Minibinder mutants against a cyclophilin TM1367-like domain

Target, a bacterial cyclophilin TM1367-like domain-containing protein: MEIKLIIENEEFSGRLYDNPTGRKIAEMLPLIIRMSRWGDEYYGSIGARFPLADDATDEMKVGELAYWPSGSAFCIFFGPTPVSHGNEPRMASEGNPFGMLKGDVSPLKKMGGSISVRVEKI

Starting minibinder, 89 residues: SILYYMAELFEEKGRKFAAEIIRRHAEENDDLTYDVANEISRDIIEEVGKKSEKKAKLRLRTFKAFYVAYNDGDEEKMESIPFEPDDDQ

Co-folded model of the target and the binder:
């Protein structure tokens, strides 16, 4: 499923994976999420409890969207976090990858400590 | 300040190195902002991680749980942050 994220005056195109978490997220769109920053990760609670996926992991890819069960959070990864072993994005504990942003995510690095994110179907 | 509160909580639970790191930042900062959280996280990795990477990761998980609760304004959750034991079973 094709999606876009609207953050300030920036738009980021992306897609949801065809997996259980991605389908659950799709059913909740549109979302408006207040996000806080932790390293090169933005996260915000969506108030929904999802089970851990069969492919749950803490290592993410640059541009990846994932669900963090501990905070019921929609997470956006765009670089290393405090728990990273090197330059890879890494979630604080295992979570469910559910999507990927397309193109250059480096504008996220220049944003501040909080943002408001609107997530829509294209 | 919120940072002194967090340092006392870590100290009470026996996380003395993490508590000292947080207290040092509390001396120069009034609020747990994104920049302060980044600096504390890096210091935990470096100073606690020198002794045990596993313990540093546990301290970071607890620290993030507090940071998330604080940013949510959830006072009840801040008061009840679980501290996982250092030994895995």
């Amino acid at each position: 499923m094709e999606i876009k994220l609207i953050i300030e005056n920036e738009e980021f195109s992306g897609r949801l994976y065809d997996n259980p978490t991605g389908r659950k997220i799709a059913e909740m769109l549109p979302l408006i999420i207040r996000m806080s920053r932790w390293g090169d990760e933005y996260y915000g609670s969506i108030g929904a409890r999802f089970p851990l996926a069969d492919d749950a992991t803490d290592e993410m890819k640059v541009g990846e969207l994932a669900y963090w069960p501990s905070g019921s959070a929609f997470c956006i990864f765009f670089g290393p976090t405090p728990v990273s072993h090197g330059n890879e994005p890494r979630m604080a504990s295992e979570g469910n990858p559910f999507g990927m942003l397309k193109g250059d995510v480096s504008p996220l690095k220049k944003m501040g400590g909080s943002i408001s994110v609107r997530v829509e179907k294209i | 300040s919120i940072l002194y509160y967090m340092a006392e909580l870590f100290e009470e639970k026996g996380r003395k190195f993490a508590a000292e790191i947080i207290r040092r930042h509390a001396e120069e900062n009034d609020d747990l902002t994104y920049d302060v959280a980044n600096e504390i996280s890096r210091d935990i990795i470096e100073e606690v991680g020198k002794k045990s990477e596993k313990k540093a990761k546990l301290r970071l998980r607890t620290f993030k749980a507090f940071y998330v609760a604080y940013n949510d304004g959830d006072e009840e959750k801040m008061e009840s942050i679980p501290f996982e034991p250092d030994d895995d079973q």

The site on the target is built largely from strands, which carry the aromatic residues Trp38, Tyr43 and Trp68 and the polar residues Arg34, Ser36, Arg37 and Ser45. Loops add Pro82, Val83 and Gly113. All structures and binding effects described here are computed rather than measured, so however reasonable they look, they remain predictions.

Every mutation is in the binder, and each mutant is compared with the parent, the best design up to that point. The first parent is the starting design, which the model cannot place on the target with confidence.

1. What does Y34M do in helix 3, where the binder's Tyr34 has no contacts that can be assigned? Prediction: The mutant ranks worse than the parent. With a flexible methionine in place of the aromatic ring, the binder still lacks a reliable pose, so contacts cannot explain the decline.

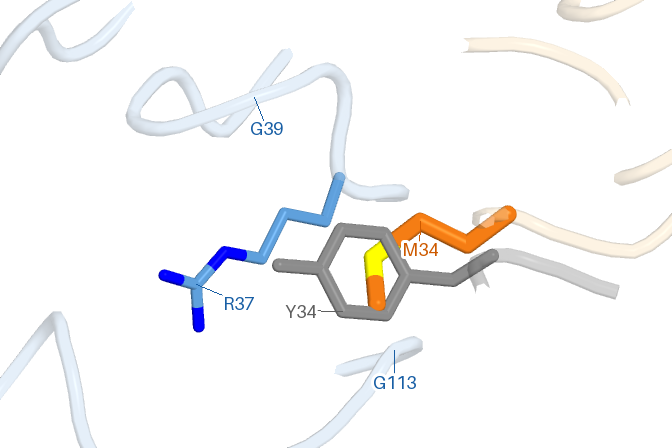
Y34M, with the old side chain in gray, the new one in orange and target residues Arg37, Gly39 and Gly113 in blue. Here and below, any dashes link polar atoms that lie close in one sampled model; the text counts only contacts that most of the models share.

2. How does Y34F+K64G fare, removing the hydroxyl of Tyr34 and the side chain of Lys64 in helix 4 of the same unplaced binder? Prediction: Predicted affinity falls, and the pose remains uncertain. Glycine tends to destabilize helices, which may contribute, but the effects of the two mutations cannot be separated.

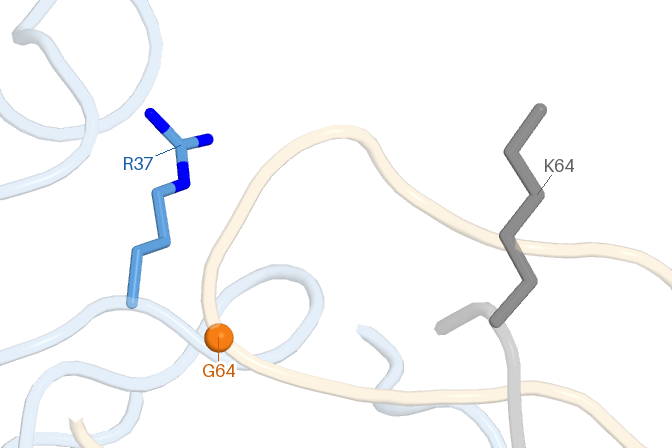
K64G near target Arg37, with the parent laid onto the mutant's pose.

3. What about Y34I+N71Y, which puts a branched side chain in helix 3 and a ring in helix 4, again at positions without established partners? Prediction: By the model, this mutant is less likely to bind. No dependable pose emerges to show why, and the starting design remains the parent.

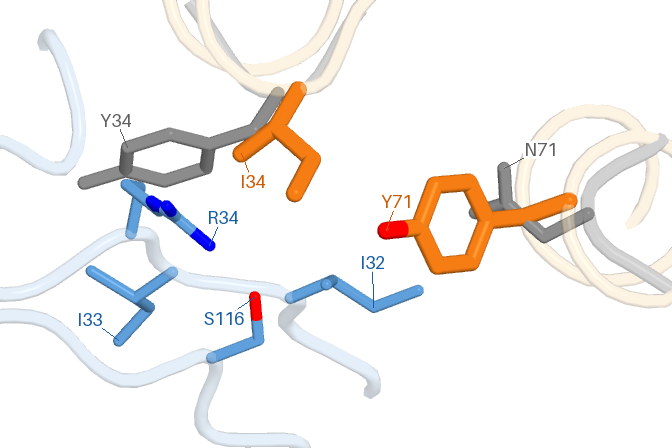
Y34I+N71Y with target Ile32, Ile33, Arg34 and Ser116, the parent laid onto the mutant's pose.

4. The binder's Val68, in helix 4, has no defined contacts either. What happens when V68Q makes it longer and polar? Prediction: Predicted affinity rises sharply, and the mutant becomes the parent. The binder now takes a definite position, with its Gln68 against target Tyr43. Valine branches right next to the backbone and is a relatively poor helix former, so removing it may matter more than adding an amide.

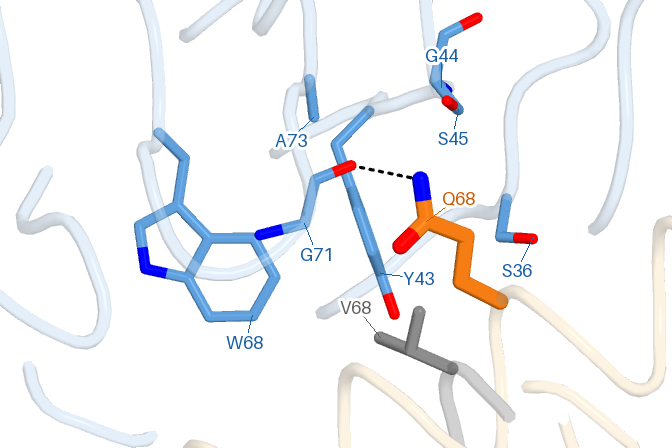
V68Q among target Ser36, Tyr43, Gly44, Ser45 and Trp68.

5. The binder's Tyr67 lies against target Ser36, Arg37 and Tyr43 and hydrogen-bonds to the Arg37 backbone, while its neighbor Gln68 also touches that Tyr43. What follows from Y67H+Q68E? Prediction: The pair is predicted to weaken binding. The new Glu68 hydrogen-bonds to the side chain and backbone of target Ser45, but His67 hardly reaches the tyrosine's former partners. Lost packing is a plausible cause, though placing a charge at position 68 could also be costly.

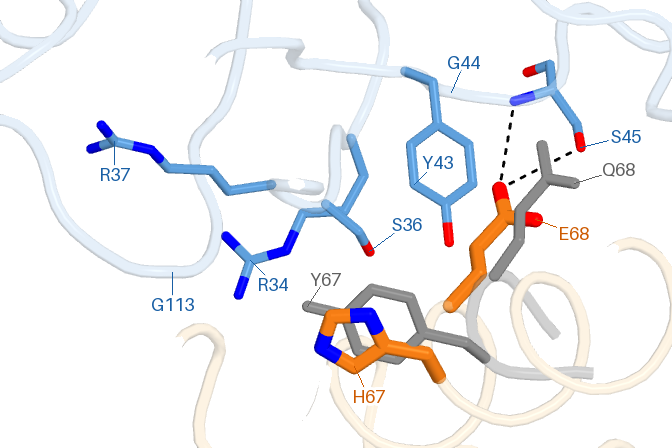
Y67H+Q68E beside target Ser36, Arg37, Tyr43 and Ser45.

6. The binder's Lys64 sits among target Trp38, Tyr43 and Trp68 and forms a salt bridge with target Glu41, while binder Asp72 only grazes target Arg34. How does K64L+D72Q compare? Prediction: It ranks better, and both mutations are carried forward. Leu64 gives up the salt bridge but keeps the aromatic contacts and a hydrogen bond from its own backbone to Tyr43. Gln72 touches target Arg34 and Ser45 and bonds to their backbones. Binder Gln68 also gains a bond to the Ser45 backbone, while binder Asn71 loses one to Arg34. Leucine probably suits the aromatic surroundings, and glutamine reaches farther than aspartate, so either could account for the gain.

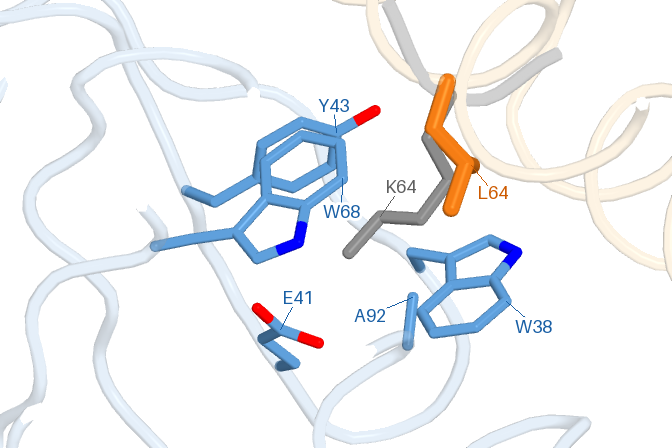
K64L with target Trp38, Glu41, Tyr43, Trp68 and Ala92.

7. The binder's Asn71 rests on target Ser36 and hydrogen-bonds to it and to target Ser114. What does N71Y do alone? Prediction: Predicted affinity is about unchanged, and the parent stays. Tyr71 leans on Ser114 and makes neither hydrogen bond. Those bonds may be worth little, or the ring's packing may make up for them.

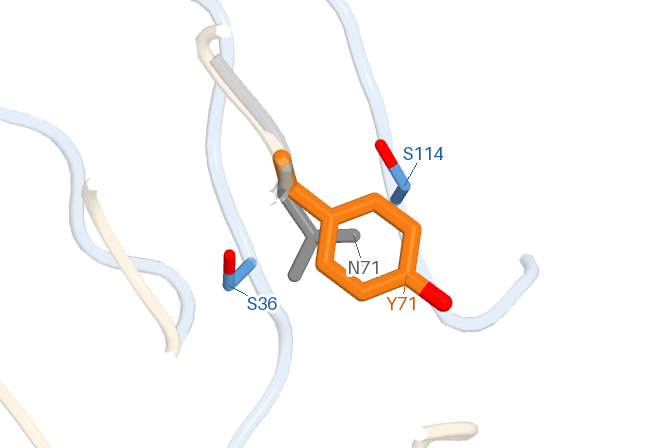
N71Y next to target Ser36 and Ser114.

8. The binder's Gln68 now runs along target Tyr43, Gly44 and Ser45, bonding to the target backbone at Ser45 and Gly71. What is the effect of Q68M, similar in length but nonpolar? Prediction: The mutant ranks about level with the parent and is not adopted. Met68 touches all those residues without the hydrogen bonds, which suggests that an unbranched side chain can serve here through fit alone.

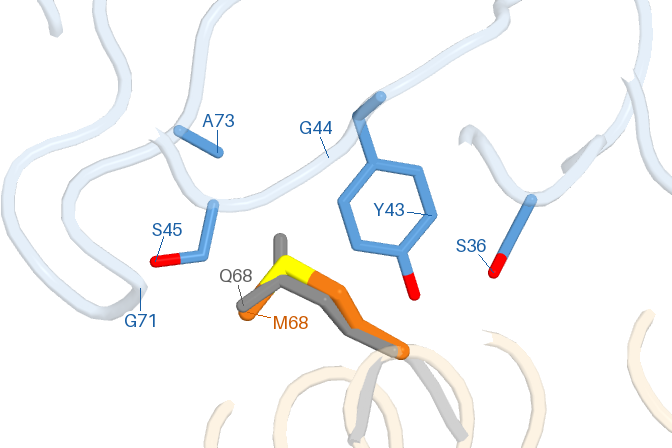
Q68M alongside target Tyr43, Gly44, Ser45 and Gly71.

9. The binder's Tyr34 contacts target Arg37, Trp38 and Gly113, and binder Ala65 just brushes target Trp68. Where does Y34K+A65L land? Prediction: The model finds it more likely to bind, making it the new parent. Leu65 settles against Trp68, and binder Arg61 picks up target Ser70. Lys34 touches target Arg37, Gly112 and Gly113, which brings two positive charges close together. The added hydrophobic contact at position 65 may outweigh that repulsion, but neither mutation is tested alone.

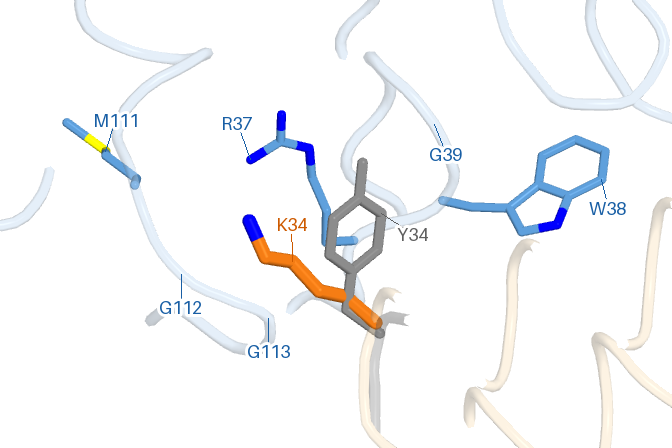
Y34K near target Arg37, Trp38, Gly112 and Gly113.

10. The binder's Leu60 touches target Trp38, and its Gln68 lies on target Tyr43 while bonding to the target backbone at Ser45 and Gly71. What comes of L60F+Q68L? Prediction: Predicted affinity falls steeply. Phe60 keeps Trp38 and adds target Val83 and Ala92, but Leu68 retains only Tyr43, and binder Gln72 loses its bonds to the target backbone. The larger ring or the forked leucine may shift helix 4 enough to loosen the end that carries Gln72.

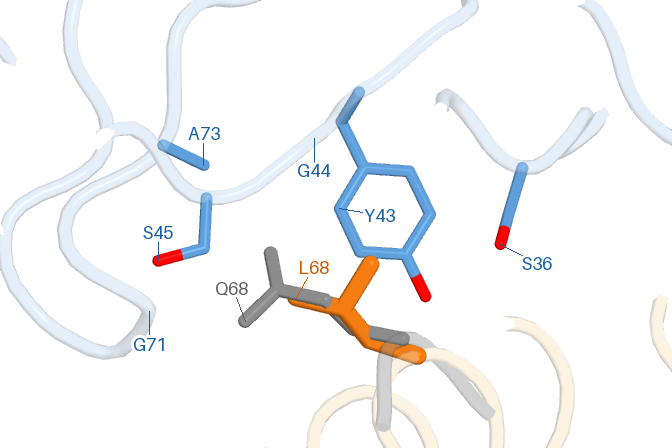
Q68L facing target Tyr43, Gly44, Ser45 and Gly71.

11. The binder's Arg61 touches target Ser70, and binder Asn71 hydrogen-bonds to target Ser36. How does R61E+N71E, which makes both acidic, affect the ranking? Prediction: It hardly moves, so the parent is retained. Glu61 touches target Trp68 and bonds to target Ser70 and Ser93. Glu71 keeps a bond to Ser36 and adds one from its backbone to target Arg34. Binder Tyr67 and Gln68 each lose some packing, which may offset the gains, and the new bonds may do little more than replace bonds to water.

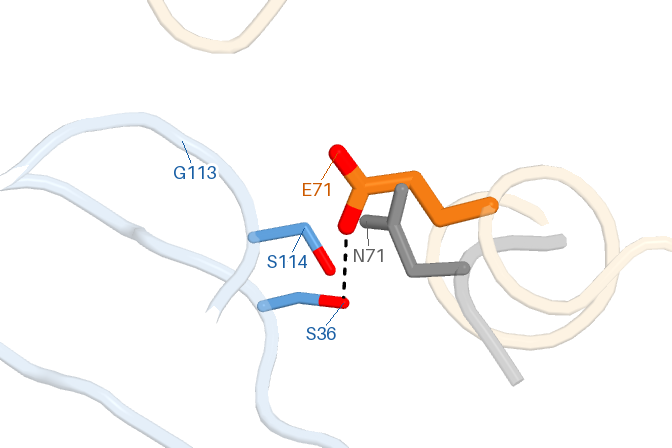
N71E with target Ser36, Gly113 and Ser114.

12. The binder's Leu65 rests on target Trp68, while its Tyr67 spans target Ser36, Arg37 and Tyr43 and bonds to the Arg37 backbone. What does L65A+Y67F bring? Prediction: It is predicted to weaken binding greatly. Ala65 has no lasting contact with the target, and Phe67 loses the hydrogen bond and most of the packing. Binder Gln68 and Asn71 lose contacts too. The tyrosine hydroxyl may hold its ring in place, although the missing leucine could explain much of the drop.

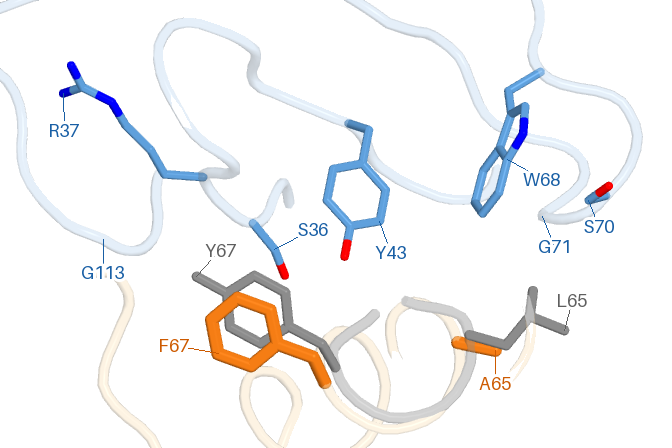
L65A+Y67F opposite target Ser36, Arg37, Tyr43 and Trp68.

13. In helix 3, the binder's Ser41 touches target Trp38 and Pro82 and hydrogen-bonds to the tryptophan. In helix 4, its Gln68 meets target Tyr43, Ser45 and Gly71. How does S41N+Q68V perform? Prediction: It ranks far worse, and the model can no longer place the binder reliably. The result agrees with valine's poor showing in the starting design, though asparagine may also be too large for the space beside Trp38.

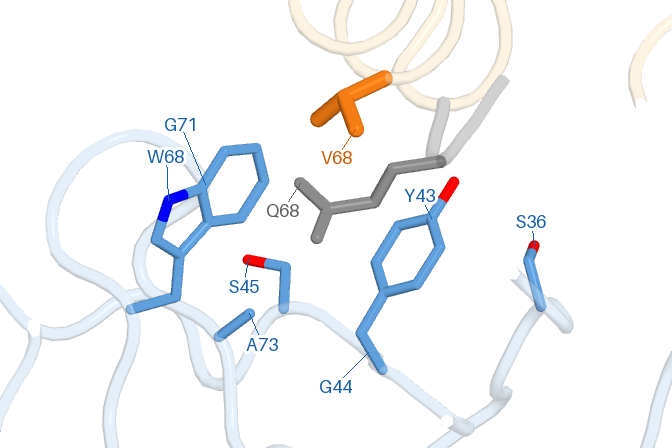
Q68V with target Tyr43, Ser45, Trp68 and Gly71.

14. The binder's Asn38 bonds to the backbone of target Gly39 and touches target Pro82, and binder Tyr67 bonds to the backbone of target Arg37. What if N38Y+Y67R replaces both? Prediction: By the model, the mutant is much less likely to bind. Its pose is too uncertain to yield contacts. A bulky ring at position 38 could crowd the interface, and Arg67 could be repelled by Arg37, but both explanations are conjecture.

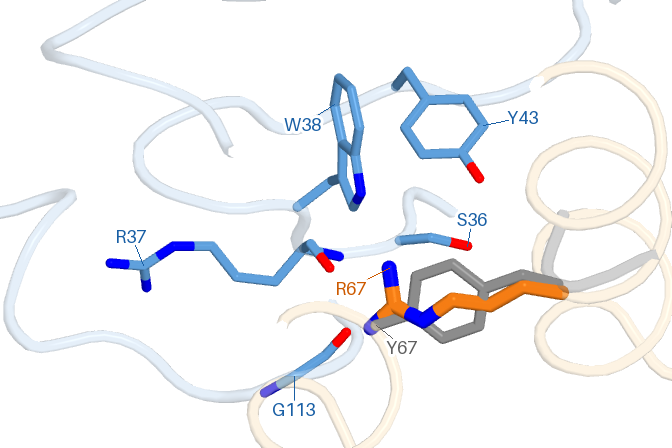
Y67R near target Ser36, Arg37 and Tyr43, with the mutant laid onto the parent's pose.

15. The binder's Arg42 makes only glancing contact with target Pro82, and its Asn71 bonds to target Ser36. What is expected of R42M+N71T? Prediction: Predicted affinity falls a long way, and no clear pose remains. The parent's contacts do not explain so large a loss, since position 71 accepts tyrosine and glutamate. Threonine's branching near the backbone may disturb helix 4, or Arg42 may have a role within the binder itself.

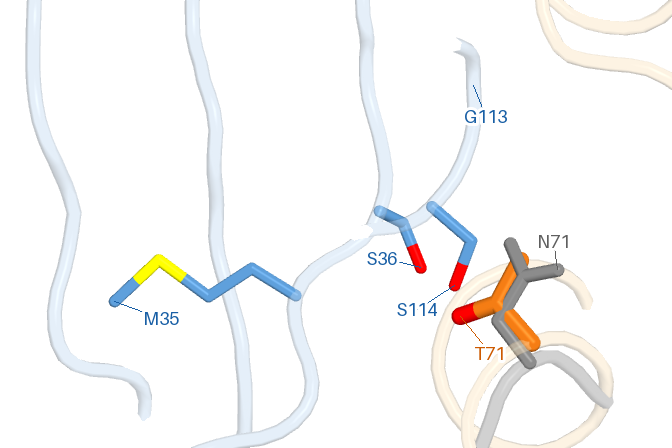
N71T near target Met35, Ser36 and Ser114, with the mutant superimposed on the parent's pose.

16. The binder's Ile45 lies on target Pro82 and Val83, and its Asn38 sits by target Gly39 and Pro82. What happens when N38D+I45K gives each a charge? Prediction: The mutant ranks much worse, with no trustworthy placement on the target. Lysine probably suits the nonpolar loop residues poorly, and the aspartate side chain cannot donate a hydrogen bond as asparagine can. Either mutation might be responsible.

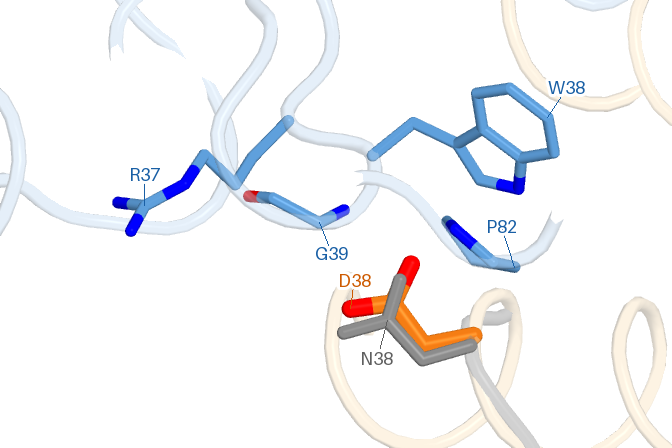
N38D beside target Trp38, Gly39 and Pro82, with the mutant overlaid on the parent's pose.

17. The binder's Gln68 reaches target Tyr43 and the backbone of target Ser45 and Gly71. How does Q68S, polar but much shorter, compare? Prediction: The model rates it about as likely to bind as the parent, which is kept. Ser68 touches only Tyr43, and binder Gln72 loses its bond to target Arg34, while binder Arg42 and Asn71 gain contact with target Pro82 and Ser114, respectively. Together with Q68M, this suggests that the hydrogen bonds of Gln68 are dispensable.

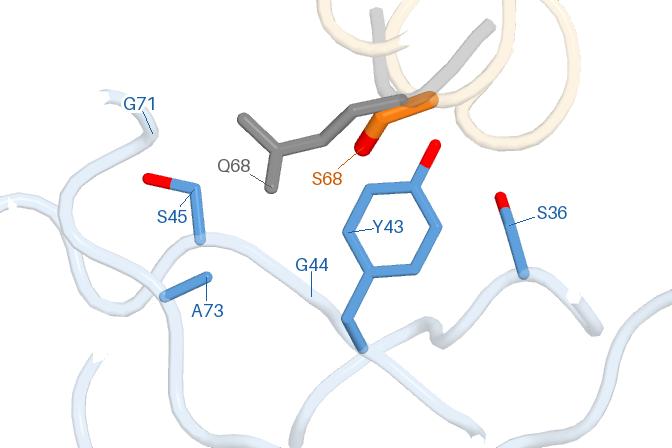
Q68S among target Tyr43, Gly44, Ser45 and Gly71.

18. The binder's Ser41 hydrogen-bonds to target Trp38 and touches both it and target Pro82. What does the extra methyl group of S41T do? Prediction: Predicted affinity holds roughly steady, and the mutation is not carried forward. Thr41 keeps the bond and the packing with Trp38 but leaves Pro82. A small side chain with a hydroxyl seems to be enough here.

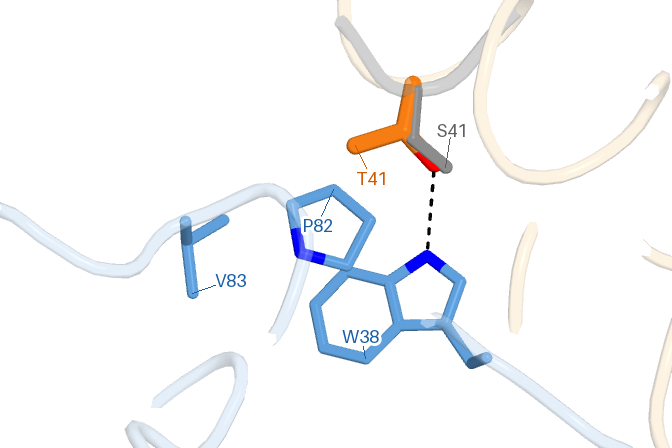
S41T next to target Trp38, Pro82 and Val83.

The best design overall is mutant 9, which differs from the start by Y34K+K64L+A65L+V68Q+D72Q. It ranks far better than the starting design, and its interface, formed by helices 3 and 4, is predicted with confidence.

Its sequence: SILYYMAELFEEKGRKFAAEIIRRHAEENDDLTKDVANEISRDIIEEVGKKSEKKAKLRLRTFLLFYQAYNQGDEEKMESIPFEPDDDQ

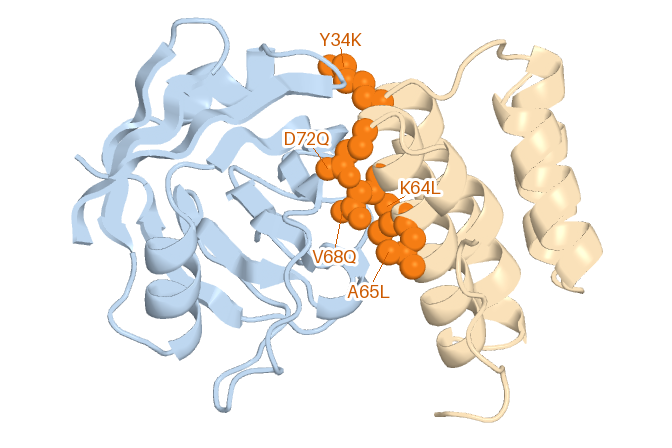
The whole final complex, with the target in pale blue, the binder in pale orange and the side chains that differ from the start as orange spheres.

What does this target want from a binder? The predictions favor hydrophobic side chains on helix 4 against the target's aromatic patch of Trp38, Tyr43 and Trp68, supplied here by leucines at binder positions 60, 64 and 65. Beside them, they favor tyrosine at 67 and glutamine at 72, both bonding to the target backbone, although these positions change only in double mutants. Binder position 68 has the clearest evidence: glutamine ranks far above valine, and methionine or serine does about as well as glutamine. Position 71 tolerates asparagine, tyrosine or glutamate.

On helix 3, the predictions favor the binder's Asn38 by target Gly39, serine or threonine at binder position 41 to bond with target Trp38, and a nonpolar residue such as the binder's Ile45 over target Pro82 and Val83. Lysine at binder position 34 is accommodated despite the nearby target Arg37.

The main thing to avoid, by the model, is valine at binder position 68. With less certainty, because the mutations come in pairs, the predictions also argue against replacing the binder's Tyr67, shrinking its Leu65, combining Phe60 with Leu68, or introducing threonine at 71, bulk or charge at 38, or a charge at 45.